User: How does a nanobody grip a surface that is acidic and greasy at once? The site I have in mind, on prefoldin subunit 4 from Agaricomycetes, mixes helix and strand. Its glutamates and aspartates want positive charge or hydrogen bonds, while the leucines, valine and phenylalanine between them want nonpolar contact. These are the two chains.

Target, prefoldin subunit 4: MNNMRMLAEEEENDDGTEVTWEDQQRINTFSKLNTRLKSIEERLEELKQEKEALDDLSTELELTDEDDSVLYKIGESFLHLPQPRAMRRLEKDQAVLSAQVLELSAGAEQCEKEMKELKVTLYARFGRAINLDE

Starting nanobody: QVQLQESGGGLVQPGGSLRLSCAASGLDFSDNRMSWYRQAPGKERELVATTSSSGKKIQYADSVKGRFTISRDNAKNTVSLQMNSLKPEDTAVYYCNLAEIVGYVVNYYWGQGTQVTVSS

Predicted complex (target, then binder):
Amino acid sequence: MNNMRMLAEEEENDDGTEVTWEDQQRINTFSKLNTRLKSIEERLEELKQEKEALDDLSTELELTDEDDSVLYKIGESFLHLPQPRAMRRLEKDQAVLSAQVLELSAGAEQCEKEMKELKVTLYARFGRAINLDE
Amino acid sequence: QVQLQESGGGLVQPGGSLRLSCAASGLDFSDNRMSWYRQAPGKERELVATTSSSGKKIQYADSVKGRFTISRDNAKNTVSLQMNSLKPEDTAVYYCNLAEIVGYVVNYYWGQGTQVTVSS
């Protein structure tokens, strides 16, 4: 569970460390990044499973006669396509999927980088008073 | 429900011949590629031969090329493997395999297997 929270609500400033508006913004930003990172990771797992399925399909289409039809998914519909057309569409779908994986991976990496930077700042300010699960 | 049944296995001397047959039911497989795999004790299942739906695309494992011939009869929903010049290393359970493509999914169907034993 990768949640950031303040350990206690403070009505008095007894511990010598105050939560500033800037600190609260960093905490909020860390929380938003963590939520986005979890969403990206979930989507990446789905895309990687789909990529594996398309790779298996590519192997089988290479063994399919060129004058055969295959039931291929286009959008939300299934159409019978001649093998060469299905191969061309599959190559396009694989390229789109690879681009999506690359884009989301870069997004996740950026989220992780920003979260690390915020974690350093917040830990320096609050030390053990803040729970930053990793 | 798709069912595949192999037959034709048995005991044969080195240099002998056998013809395996696989009958399919529950699917008109005239549009599907069919393959033979084999598995020797303690080894992984390996591809032996494959044929496309029309027989135009045929592949063999290097170890059987020139000795084995895959063929199909789409009117009877059968695929056969003629095995000539059999060697002790051909001893294995032979499996019939069918691949069905539905959208992005490949469904694989397997028979129960037939034993081929090449021994003097």

Reply: Everything here, structures and binding outcomes alike, comes from a computer model's prediction; no assay has measured any of it. In the starting model, the binder's CDR1 Arg33 forms a salt bridge with target Glu60. CDR2 works the acidic loop: Ser52, Ser53 and Ser54 hydrogen-bond to Asp65, and Lys56 pairs with Asp67. CDR3 covers the greasy part, with Ile101 and Val106 on Leu57 and Tyr104 on Leu54. This is the first incumbent.

User: Take the mutant Phe29Tyr/Lys56Arg/Ala99Pro/Val102Phe, which touches all three CDRs. Does it do anything to binding at all?

Reply: Yes, it is predicted to strengthen it, and all four mutations carry forward. Before, Val102 in CDR3 made only marginal contact with target Leu71; Phe102 now covers Leu71 and Phe78. Arg56 keeps the salt bridge with Asp67, Pro99 still rests on Glu60, and Tyr29 shows no steady contact. The larger aromatic surface at 102 probably helps, but the four mutations came together, so none can be credited alone.

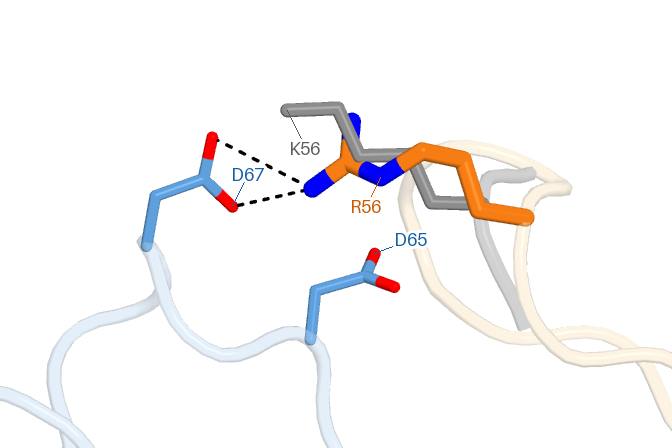
Lys56Arg beside target Asp65 and Asp67, with the old side chain in gray, the new one in orange and the target's residues in blue. In every panel, a dashed line is a polar contact in that particular model; the description keeps to bonds found in a majority of the models.

User: Next, Asp31Leu/Ser54Leu/Val106Tyr/Tyr108Thr. Asp31 sits in CDR1 near target Asp68, a like charge. Assuming this mutant were built, would it beat the incumbent?

Reply: Probably not; it is predicted to fall far short, so the incumbent stays. Ser54 had hydrogen-bonded to Asp65, Val106 had covered Leu57 and Glu60, and Tyr108 had hydrogen-bonded to Glu60. The model finds no reliable placement for the mutant, so its new contacts can't be read. Leucine's side chain cannot replace the serine's hydrogen bond, which may contribute, but the blame can't be divided among four mutations.

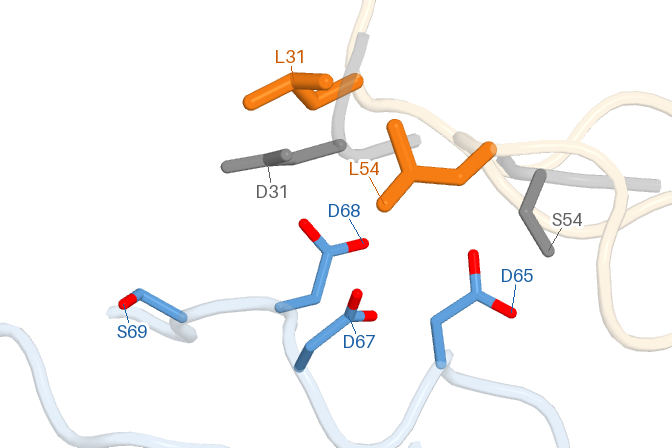
Ser54Leu and Asp31Leu near target Asp65, Asp67, Asp68 and Ser69.

User: Now a single mutation in CDR3, Ile101Met, swapping one nonpolar side chain for a longer, more flexible one. Is it tolerated without loss of affinity?

Reply: No, some affinity is predicted to be lost, and Ile101 stays. The isoleucine touches target Leu57, Glu60 and Val70. Methionine keeps the first two but trades Val70 for Leu61, while the binder's Gln59 picks up Leu63. With contacts gained as well as lost, the list doesn't settle the matter; methionine's flexibility may make it a less well-held neighbor.

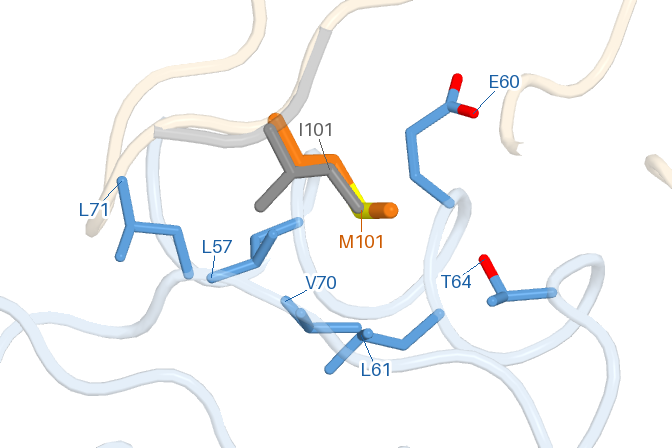
Ile101Met among target Leu57, Glu60, Leu61, Thr64, Val70 and Leu71.

User: What about Arg33Leu/Pro99Asn/Tyr104Lys/Tyr108Phe? Would it leave the binder binding the target any differently from the incumbent?

Reply: Yes, much more weakly, by prediction, so none of the four is kept. In the incumbent, Arg33 pairs with Glu60, Pro99 and Tyr108 also meet Glu60, and Tyr104 lies on Leu54, Tyr72 and Lys73 with a hydrogen bond to Asp93. The mutant's pose is too uncertain to interpret. Losing Arg33's positive charge beside Glu60 is a plausible cost, as is placing a lysine near the target's own Lys73, but neither is isolated.

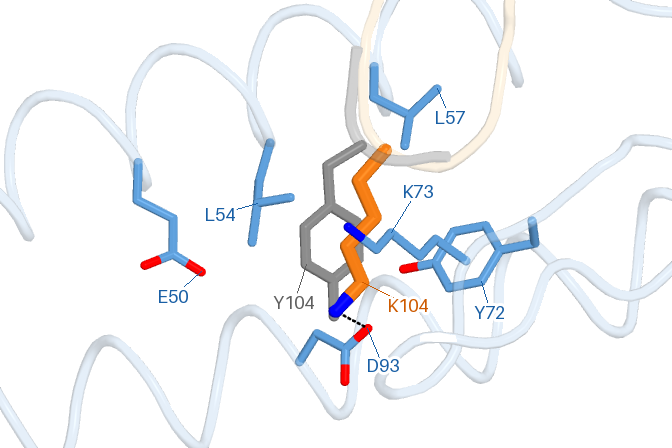
Tyr104Lys near target Glu50, Leu54, Leu57, Tyr72, Lys73 and Asp93.

User: Consider Asp31Glu/Ser52Ala/Ser54Gly/Tyr108Phe, which keeps the charge at 31 but trims three hydroxyls. Does it do anything to binding at all?

Reply: Yes, it is predicted to weaken it severely, and the incumbent is unchanged. Ser52 and Ser54 both hydrogen-bond to Asp65, and Tyr108 to Glu60. Alanine, glycine and phenylalanine have no side-chain group to make those bonds, which may well matter at so acidic a site. The model offers no dependable pose, though, and the mutations can't be separated.

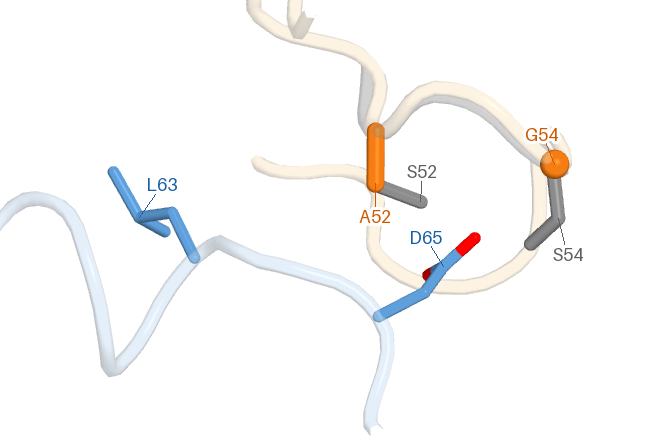
Ser52Ala and Ser54Gly near target Leu63 and Asp65.

User: Then Ser52Ile alone, in CDR2. If it were built, would it beat the incumbent?

Reply: Probably not; the prediction puts it far behind, and Ser52 remains. The serine hydrogen-bonds to target Asp65. Isoleucine is bulkier and its side chain can't form that bond, so either change could be to blame. With no trustworthy pose for the mutant, the contacts can't say which.

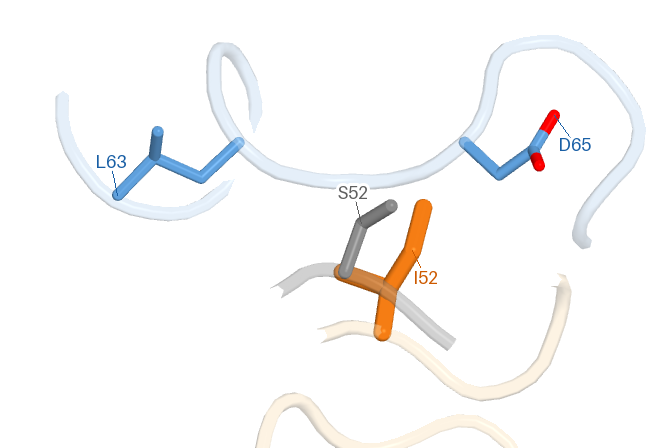
Ser52Ile near target Leu63 and Asp65.

User: Pro99Trp, also alone, puts a large aromatic ring in CDR3 where proline rests on Glu60. Is it tolerated without loss of affinity?

Reply: No, a large loss is predicted, and Pro99 stays. Tryptophan's size is the likeliest problem, since the smaller alanine and proline both sat against Glu60 in earlier incumbents. That is an inference: the model gives the tryptophan no clear position.

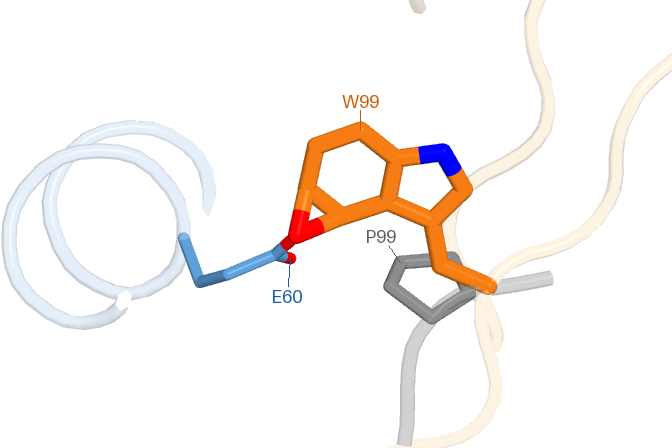
Pro99Trp beside target Glu60.

User: Tyr104Leu removes a hydroxyl and a ring from CDR3. Would it leave the binder binding any differently from the incumbent?

Reply: Yes, more strongly, according to the prediction, so Leu104 joins the incumbent. The hydrogen bond to target Asp93 disappears, yet leucine still covers Leu54, Tyr72 and Lys73, and Ile101 gains contact with Leu61. It seems that nonpolar contact counts for more here than that one polar bond.

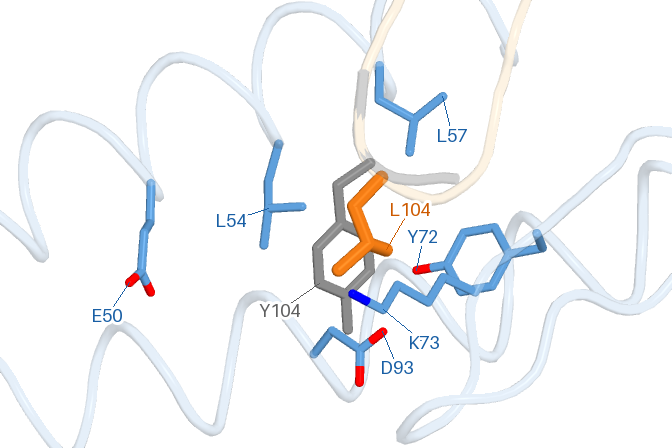
Tyr104Leu near target Glu50, Leu54, Leu57, Tyr72, Lys73 and Asp93.

User: Next comes Ser54Thr/Phe102Trp/Gly103Val/Val106Tyr, mostly enlarging side chains. Does it do anything to binding at all?

Reply: Yes, it is expected to weaken it greatly, so nothing is carried forward. Ser54 bonds to Asp65, Phe102 covers Leu71 and Phe78, Gly103 makes a backbone-to-backbone hydrogen bond with Leu71, and Val106 meets Leu57 and Glu60. The added bulk may not fit, but the mutant's pose is unresolved and no single mutation can be singled out.

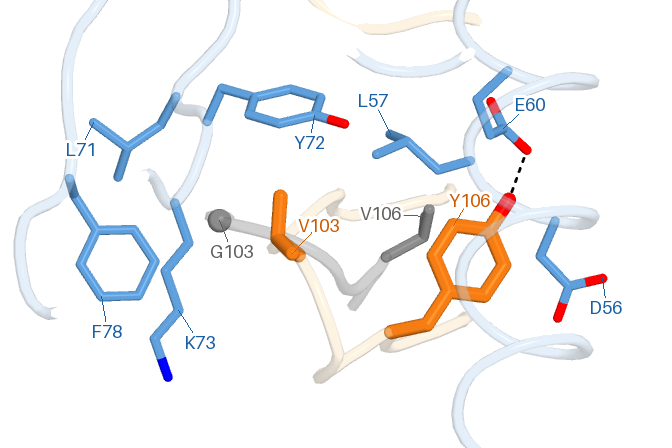
Gly103Val and Val106Tyr near target Asp56, Leu57, Glu60, Leu71, Tyr72, Lys73 and Phe78.

User: And Arg33Gln/Ser52Tyr/Gly103Pro/Val106Tyr? Assuming it were built, would it beat the incumbent?

Reply: Probably not; it is predicted to be far weaker, and the incumbent holds. Arg33 now rests on Leu63, Ser52 bonds to Asp65, and Gly103 bonds to Leu71 through its backbone. Proline restricts the backbone at 103, which could disturb that bond. Four mutations changed together, however, and the model can't place the result with confidence.

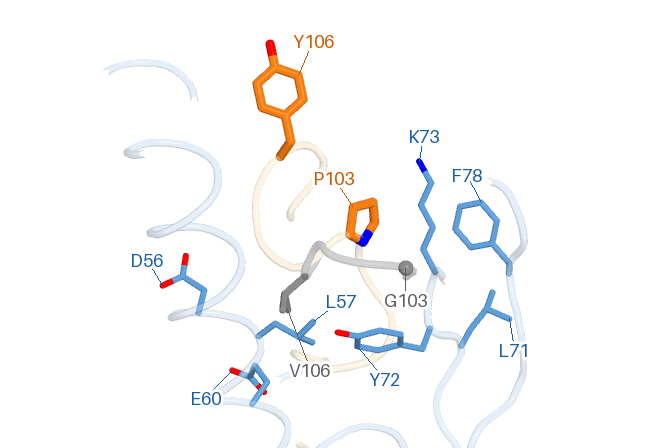
Val106Tyr and Gly103Pro, laid onto the earlier design's pose, near target Asp56, Leu57, Glu60, Leu71, Tyr72, Lys73 and Phe78.

User: Gly103Lys tests that glycine by itself. Is it tolerated without loss of affinity?

Reply: No, affinity is predicted to drop, and Gly103 stays. Lysine lies against Leu71 and Phe78, but the backbone bond to Leu71 is gone. Its neighbors shift too: Ile101 loses Val70, Phe102 loses Phe78, and Leu104 exchanges Leu54 for Leu57. A long charged chain among nonpolar residues probably displaces better contacts.

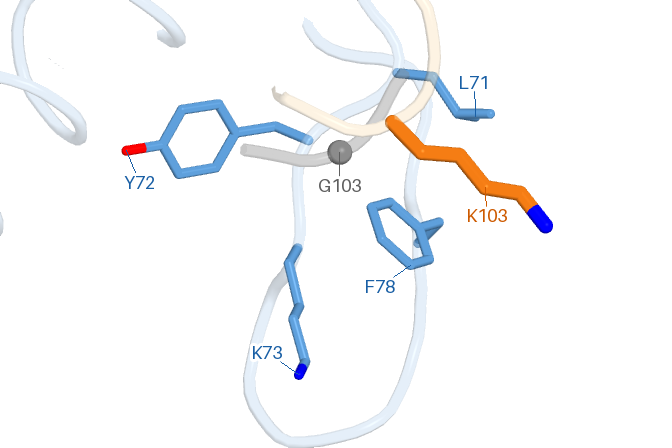
Gly103Lys near target Leu71, Tyr72, Lys73 and Phe78.

User: Now Arg33Ser/Ser53Val/Phe102Tyr/Val106Asp. Would it leave the binder binding any differently from the incumbent?

Reply: Yes, far more weakly, the model predicts, so all four are dropped. Arg33 had covered Leu63, Ser53 had bonded to Asp65 and Asp68, Phe102 had covered Leu71 and Phe78, and Val106 had met Leu57 and Glu60. An aspartate at 106 would bring negative charge toward Glu60, a likely penalty. Still, the pose is unclear and the combination hides each share.

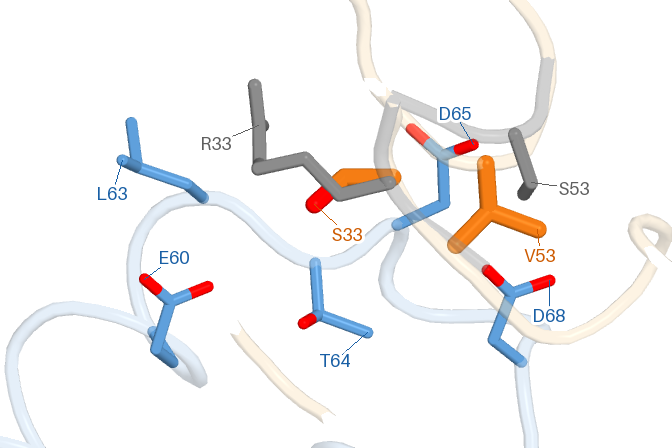
Ser53Val and Arg33Ser, laid onto the earlier design's pose, near target Glu60, Leu63, Thr64, Asp65 and Asp68.

User: Ser53Phe, alone, places an aromatic ring at the acidic loop. Does it do anything to binding at all?

Reply: Yes, it is predicted to strengthen it, and Phe53 enters the incumbent. The hydrogen bonds from Ser52, Ser53 and Ser54 to Asp65 vanish, while Phe53 rests on Asp68. In CDR1, Tyr29 gains a backbone hydrogen bond to His80, Ser30 one to the backbone of Leu71, and Asp31 a backbone-to-backbone one with Ser69. Those new bonds may repay the lost ones. Why phenylalanine brings them about is not evident from the contacts.

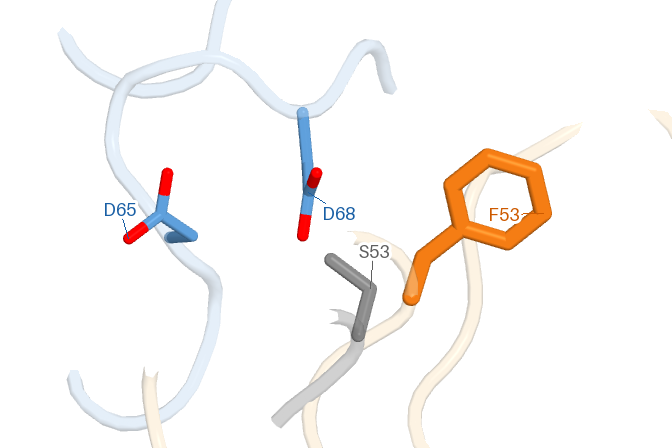
Ser53Phe near target Asp65 and Asp68.

User: Pro99Gln swaps the proline for a polar side chain able to hydrogen-bond. If built, would it beat the incumbent?

Reply: Probably not; a much weaker binder is predicted, and Pro99 is retained. Glutamine does hydrogen-bond to Glu60, and Ser52 and Ser54 regain their bonds to Asp65. But the new CDR1 bonds to His80, Leu71 and Ser69 are all lost. That loss may outweigh the gains, though the contacts alone don't explain so large a drop.

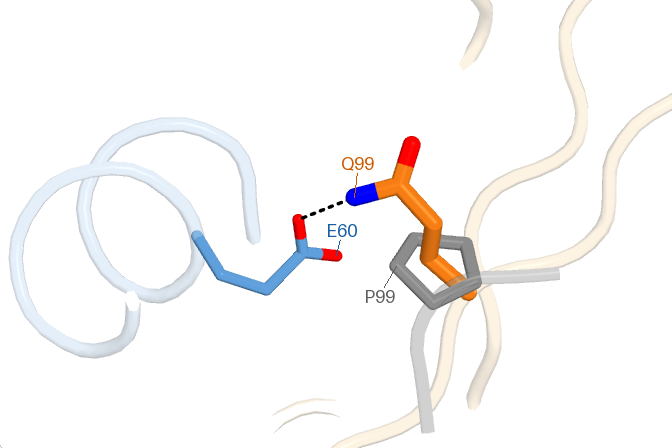
Pro99Gln beside target Glu60.

User: Last, Val106Tyr on its own. Is it tolerated without loss of affinity?

Reply: No, a large loss is predicted, so Val106 stays. Valine meets target Leu57 and Glu60; the tyrosine has no confidently modelled position. Its greater bulk is the probable trouble. This mutation also appeared in three failed combinations and may have contributed to each, though their other changes remain untested as causes.

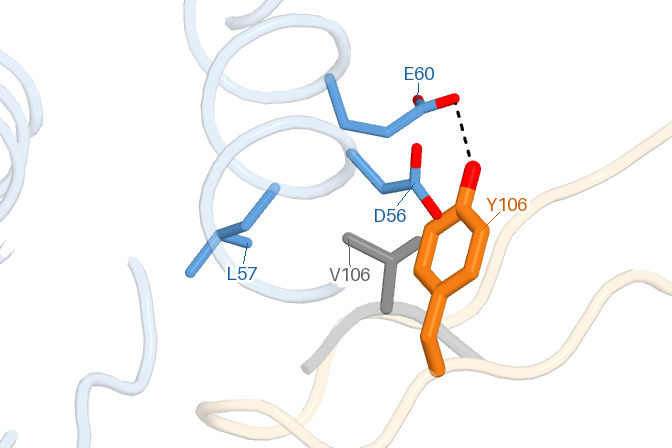
Val106Tyr near target Asp56, Leu57 and Glu60.

User: So which design is best overall?

Reply: The incumbent carrying Phe29Tyr, Lys56Arg, Ala99Pro, Val102Phe, Tyr104Leu and Ser53Phe. It is predicted to bind far better than the start, with moderate confidence in its interface.

Best design: QVQLQESGGGLVQPGGSLRLSCAASGLDYSDNRMSWYRQAPGKERELVATTSFSGRKIQYADSVKGRFTISRDNAKNTVSLQMNSLKPEDTAVYYCNLPEIFGLVVNYYWGQGTQVTVSS

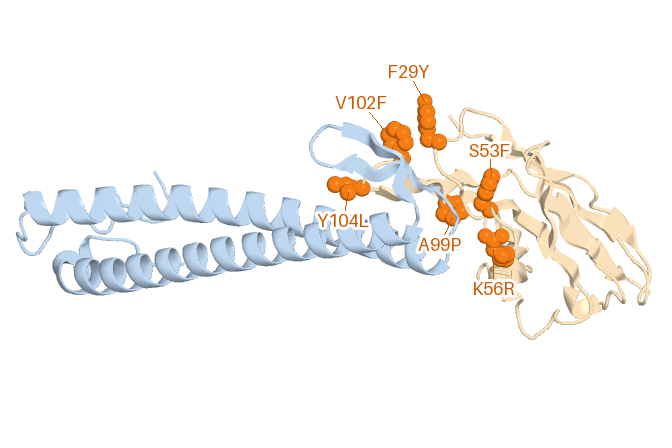
The whole final complex, with the target in pale blue, the binder in pale orange and the side chains that differ from the start as orange spheres.

User: What, then, does this target want from a binder?

Reply: The predictions favor a compact, nonpolar CDR3. Ile101 suits Leu57, Glu60 and Val70 better than methionine does, and Val106 should not become tyrosine. Position 104 favors leucine over tyrosine against Leu54, Tyr72 and Lys73. Phe102 covers Leu71 and Phe78, but it arrived in a group, and its tyrosine and tryptophan versions were tried only in groups. Gly103 should stay glycine: lysine alone weakens binding, while valine and proline appeared only in failed combinations. Position 99 favors proline over tryptophan or glutamine.

Around the acidic loop, positive charge makes sense: Arg56 pairs with Asp65 and Asp67, and Lys57 hydrogen-bonds to the backbone of Glu62 and Thr64, though Lys57 was never varied. Phe53 beats serine, so losing hydrogen bonds to Asp65 is not always costly. Ser52 should still not become isoleucine. Keeping Arg33, Ser54 and Tyr108 is prudent, but their replacements were tested only in combination. In CDR1, the bonds to Ser69, Leu71 and His80 accompany the best prediction. Above all, avoid bulk at 99 and 106, and don't trade a good nonpolar fit for a single extra polar bond.